Engineer: The site on this DUF2132 domain-containing protein mixes arginines and lysines with aromatic rings, so a binder has to accommodate positive charge while covering nonpolar surface.

The target is: MRIFPTEHSMSTAQHNALHGKTLEQILTELVAHYQWHGLAERIDVRCFKSNPTIKSSLTFLRKTPWAREKVEQLYVKLQRQA

The starting 91-residue minibinder is: MMKYKELVSYLLKNEISEYEATEPIEIVDNDGEVLIFSEDSRFEFEQDEEDPDAYYLLVIPDSGEPPKVFYFEVDKDGKIEMLGWELIYEQ

Analyst: Every structure and binding verdict here comes from computation, with no experimental measurement behind it. Each mutant changes the binder and is compared with the incumbent, the best design so far.

Engineer: Is the p.Glu50Arg plus p.Glu86Ser mutant a stronger binder than the start?

Analyst: No, it is predicted to be far weaker. Loop residue Glu50 rests against target Arg62. Glu86, on strand 7, hydrogen-bonds to the target backbone at Arg46 and Cys47 and touches target Phe60. The mutant cannot be placed reliably, so charge repulsion and lost hydrogen bonds are only possible causes. The start stays.

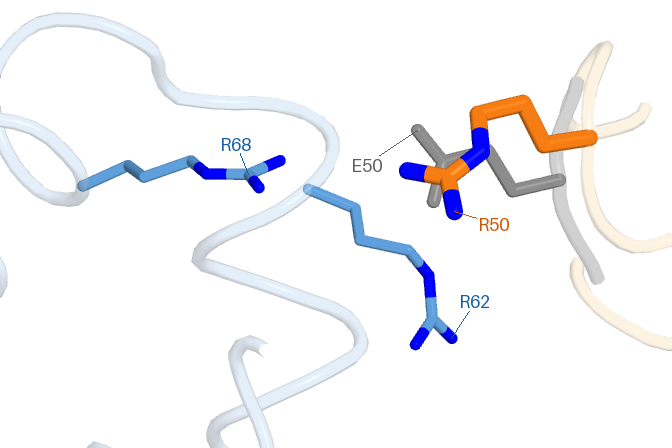
The p.Glu50Arg change, overlaid on the earlier pose, with the old side chain gray, the new one orange, and target Arg62 and Arg68 blue. In every panel, a dashed line is a polar contact in that particular model; the text goes by what most predictions agree on, which may be fewer bonds.

Engineer: How does p.Tyr56Glu fare against the incumbent?

Analyst: It fares far worse in the prediction and is dropped. Tyr56, on strand 5, lies against target Thr59 and Lys63 and hydrogen-bonds to that threonine's backbone. The mutant has no dependable pose, but glutamate presumably cannot replace the ring's bulk and reach, even beside a lysine.

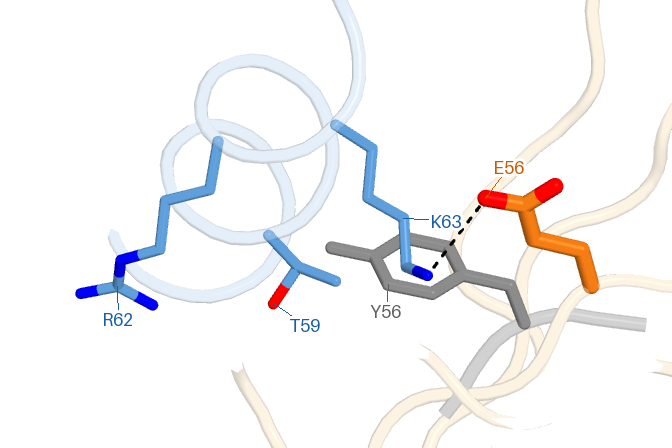
The p.Tyr56Glu change beside target Thr59, Arg62 and Lys63.

Engineer: What happens to predicted affinity with p.Asp51Met and p.Tyr71Met?

Analyst: It falls, so neither is kept. Loop residue 51 trades a salt bridge with target Arg62 for packing against target Leu58, Thr59 and Arg62. On strand 6, residue 71 keeps target Thr59 and Phe60 but loses Ser56. The lost charge pair may matter, although binder Glu50 forms a replacement, and either change could be responsible.

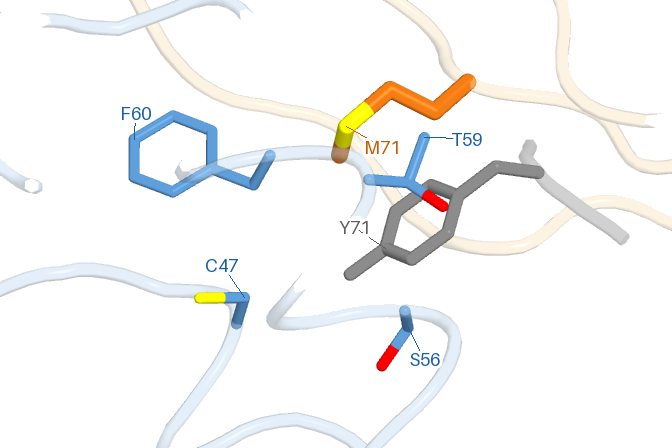
The p.Tyr71Met change among target Cys47, Ser56, Thr59 and Phe60.

Engineer: Is p.Ile88Leu an improvement?

Analyst: Yes, a large predicted improvement, making this the incumbent. Loop residue Ile88 has no stable contact, whereas the Leu88 backbone hydrogen-bonds to target Trp66. Binder Leu58 and Glu90 gain packing with target Lys63 and Trp66 respectively, while some other contacts lapse. Leucine branches farther from the backbone, which may let the loop settle against the target.

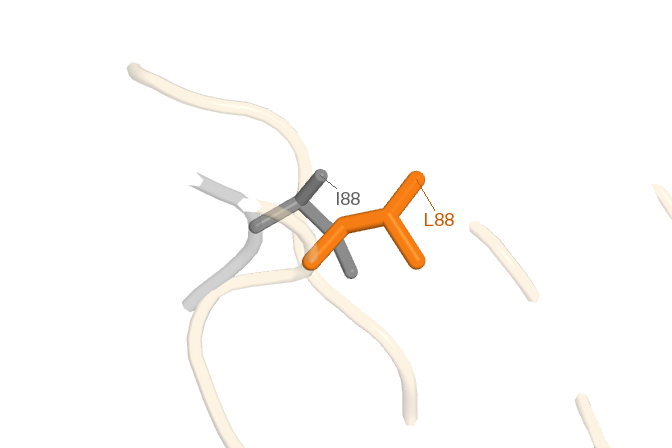
The p.Ile88Leu change, with the old binder overlaid on the new pose and no target residue near enough to draw.

Engineer: True or false: p.Tyr71Ile with p.Leu87Tyr boosts affinity.

Analyst: True, predicted affinity goes up, and both carry forward. Ile71 covers target Ser56, Thr59 and Phe60 as tyrosine does, so a ring seems unnecessary there. Residue 87, on strand 7, goes from grazing target Thr64 and Trp66 to bonding with Trp66 through its own backbone. Neither change can take sole credit.

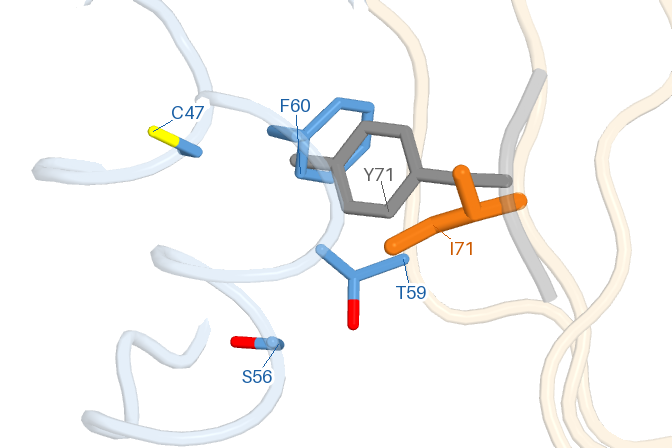
The p.Tyr71Ile change among target Cys47, Ser56, Thr59 and Phe60.

Engineer: Do p.Ile60Glu and p.Glu86Asp tend to improve or spoil binding?

Analyst: They improve predicted binding, and both join the incumbent. Residue 60, on strand 5, previously without a steady partner, now meets target Phe4. The shorter Asp86 keeps the hydrogen bond to the target's Arg46 backbone and the packing with Arg46 and Phe60, but gives up target Val45 and Trp66. The gain belongs to the pair.

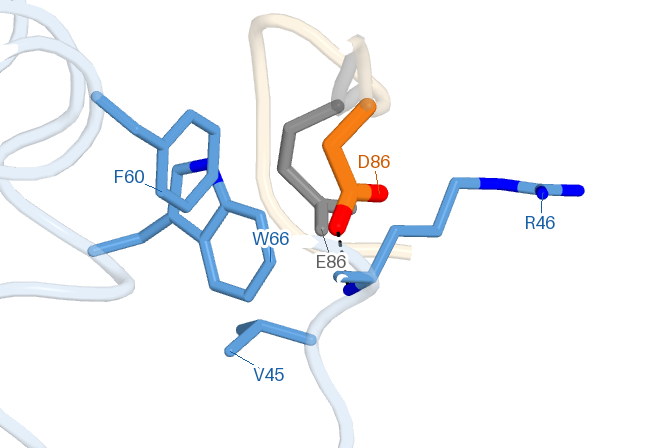
The p.Glu86Asp change near target Val45, Arg46, Phe60 and Trp66, with the old binder overlaid on the new pose.

Engineer: Is the p.Glu46Asp mutant a stronger binder?

Analyst: No, it is predicted to be equivalent and is not kept. Either acid on strand 4 pairs with target Lys63. Asp46 and binder Glu44 also form salt bridges with target Arg2, perhaps too exposed to water to add much.

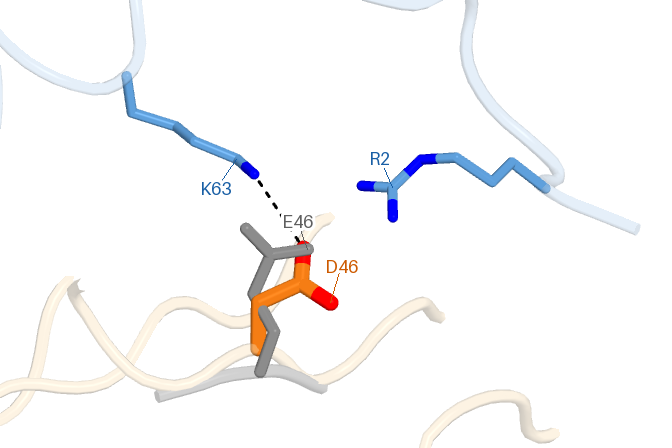
The p.Glu46Asp change with target Arg2 and Lys63.

Engineer: How does p.Glu33Leu with p.Glu73Leu fare?

Analyst: About equally in the model, so the incumbent stays. Residue 33, on strand 3, loses its salt bridge to target Arg46 and only brushes it. Residue 73, on strand 6, swaps its bridge to target Lys55 for packing, plausibly along the lysine's hydrocarbon stem.

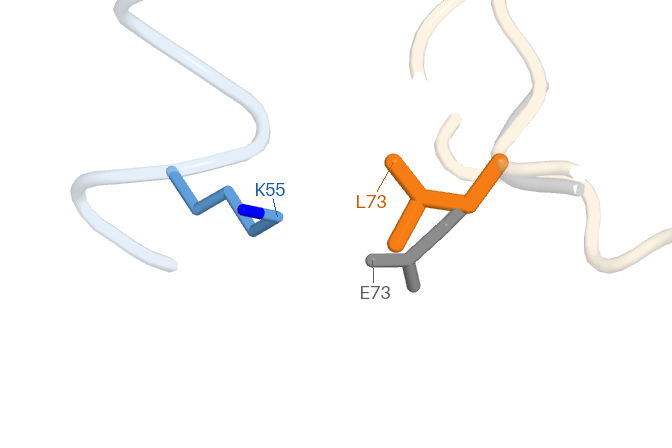
The p.Glu73Leu change beside target Lys55.

Engineer: What do p.Asp31Glu and p.Glu33Asp do to predicted affinity?

Analyst: It holds steady, and neither is adopted. Loop residue 31 keeps its hydrogen bond to target Ser50 and adds packing there, while the shorter Asp33 loses target Arg46. That salt bridge again looks dispensable.

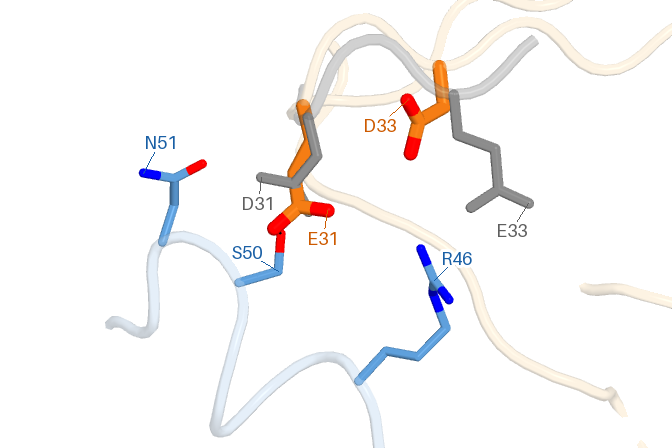
The p.Asp31Glu and p.Glu33Asp changes near target Arg46, Ser50 and Asn51.

Engineer: Is p.Asp29Ser an improvement?

Analyst: No, it is computed to be on par and is left out. Asp29, on strand 2, pairs with target Arg46 in the starting design but hardly reaches it in the incumbent. Serine makes no lasting contact, and there is apparently little to lose.

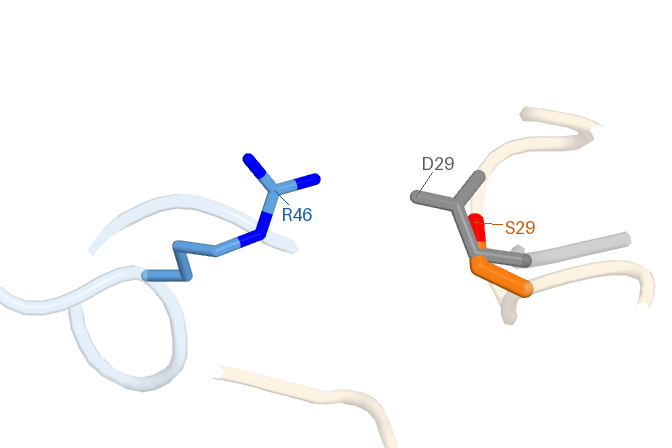
The p.Asp29Ser change near target Arg46.

Engineer: True or false: p.Glu50Lys boosts affinity.

Analyst: False; predicted affinity stays level, and Glu50 remains. Both side chains lean on target Arg62 despite their opposite charges. This casts suspicion on p.Glu86Ser in the first mutant, though that mutant has arginine at 50 and a different background.

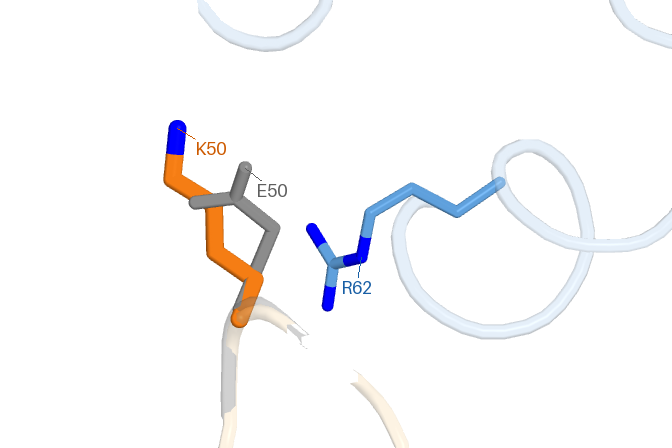
The p.Glu50Lys change beside target Arg62.

Engineer: Do p.Val69Lys and p.Tyr89Ser improve or spoil binding?

Analyst: They spoil predicted binding badly and are dropped. Val69, on strand 6, sits against target Phe60, whereas lysine hydrogen-bonds to target Thr64 and the Lys63 backbone. Loop residue Tyr89 bonds to the target's Pro5 backbone and lies along its Glu7, whereas serine merely skims target Trp66. Binder Leu58 also loses target Lys63. The new polar bonds probably cannot repay the lost packing, but the blame cannot be divided.

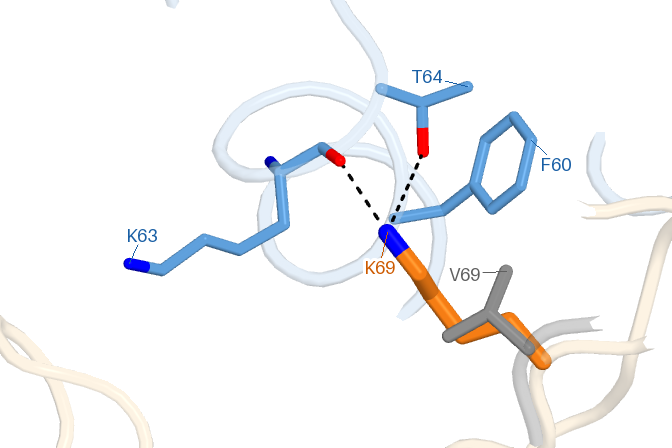
The p.Val69Lys change among target Phe60, Lys63 and Thr64.

Engineer: How does predicted affinity respond to p.Glu18Ile and p.Glu90Gln?

Analyst: It holds steady, so the incumbent stands. Residue 18, on strand 1, goes from no steady contact to touching target Met1 and Ile3. Loop residue 90 stays against target Trp66 but, now neutral, loses its salt bridge to target Lys70. The effects may cancel, or both may be small.

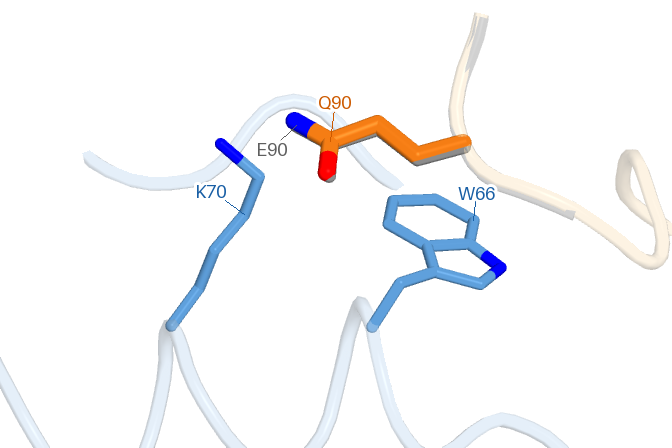
The p.Glu90Gln change with target Trp66 and Lys70.

Engineer: Is the p.Asn30Leu mutant a stronger binder?

Analyst: No, it is modelled as equivalent and set aside. In this loop, asparagine only grazes target Asn51, and leucine only grazes target Ser50 and Asn51. That polar edge seems to offer leucine little to cover.

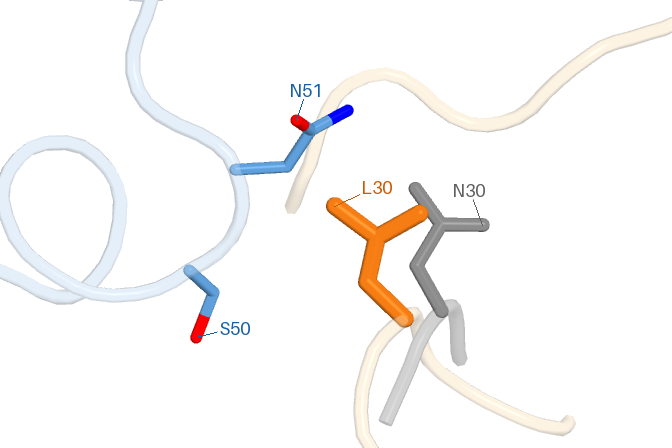
The p.Asn30Leu change near target Ser50 and Asn51.

Engineer: How does p.Lys13Ser with p.Asp31Glu fare?

Analyst: About equally by prediction, so neither stays. Position 13, on helix 1, has no stable target contact with either side chain. Glu31 again keeps the hydrogen bond to target Ser50 and adds packing without evident benefit.

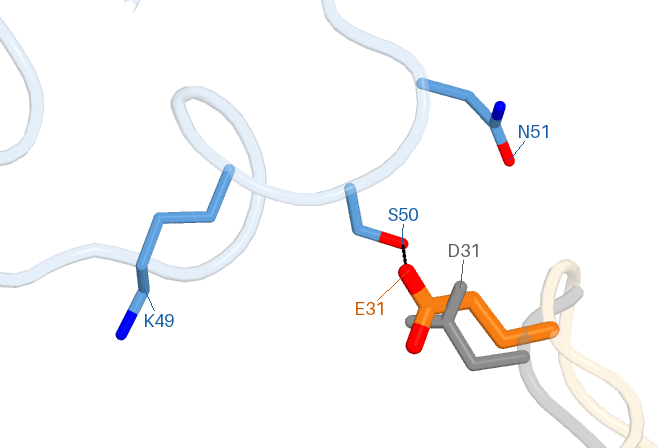
The p.Asp31Glu change near target Lys49, Ser50 and Asn51.

Engineer: What happens to predicted affinity with p.Asp31Glu and p.Ile71Leu?

Analyst: It holds steady, and the incumbent remains. Glu31 behaves as before at target Ser50, and Leu71 covers target Thr59 and Phe60 just as isoleucine does. Either branched nonpolar side chain appears to suit this patch.

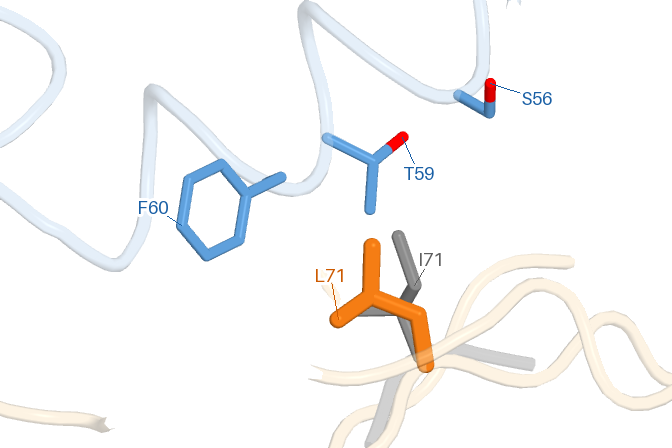
The p.Ile71Leu change among target Ser56, Thr59 and Phe60.

Engineer: Is p.Ala54Tyr an improvement?

Analyst: No, it is predicted to be on par and is not retained. Ala54, on strand 5, scarcely reaches target Thr59. Tyrosine lies against target Lys55 and Thr59, but binder Glu73 loses its salt bridge to that lysine, possibly offsetting the gain.

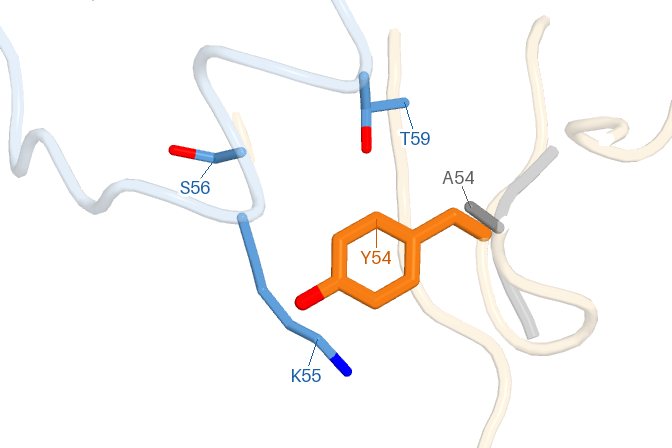
The p.Ala54Tyr change near target Lys55, Ser56 and Thr59.

Engineer: True or false: p.Glu46Arg with p.Trp85Tyr boosts affinity.

Analyst: False; predicted affinity stays level, and neither is kept. Binder residue 46 loses its salt bridge to target Lys63 and just brushes target Met1. On strand 7, Tyr85 preserves tryptophan's packing against target Arg46 and adds a hydrogen bond, which may compensate.

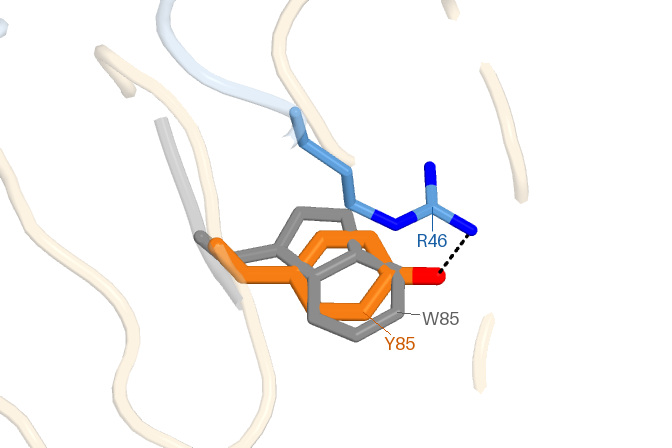
The p.Trp85Tyr change beside target Arg46.

Engineer: Which design ranks best overall?

Analyst: The one carrying p.Ile60Glu, p.Tyr71Ile, p.Glu86Asp, p.Leu87Tyr and p.Ile88Leu. It is predicted to bind far better than the start, with a confidently modelled interface.

Its sequence is: MMKYKELVSYLLKNEISEYEATEPIEIVDNDGEVLIFSEDSRFEFEQDEEDPDAYYLLVEPDSGEPPKVFIFEVDKDGKIEMLGWDYLYEQ

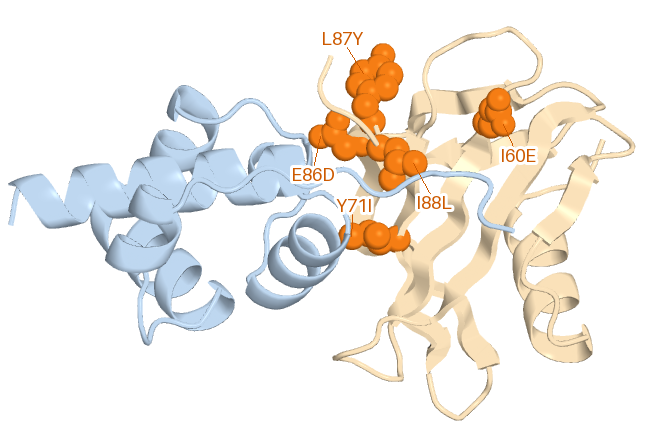
The whole final complex, with the target pale blue, the binder pale orange, and side chains that differ from the start as orange spheres.

Engineer: What does this target want from a binder?

Analyst: The predictions favor covering target Phe4, Thr59, Phe60 and Lys63, supported by hydrogen bonds involving the backbone. On the binder, the clearest cases are tyrosine at 56 and leucine at 88, each tested alone. Paired changes support isoleucine or leucine at 71, valine at 69, tyrosines at 87 and 89, glutamate at 60, and an acid at 86 that reaches the backbone of target Arg46. Either tryptophan or tyrosine at 85 can lie against that arginine.

Acids around the rim complement the target's charge, but binder positions 29, 33, 46, 50, 73 and 90 tolerate losing theirs in the mutants shown, and extra rim contacts bring no clear predicted gain. The predictions argue against glutamate at 56 and, less certainly because the changes come in pairs, against lysine at 69, serine at 86 or 89, and methionines at 51 and 71.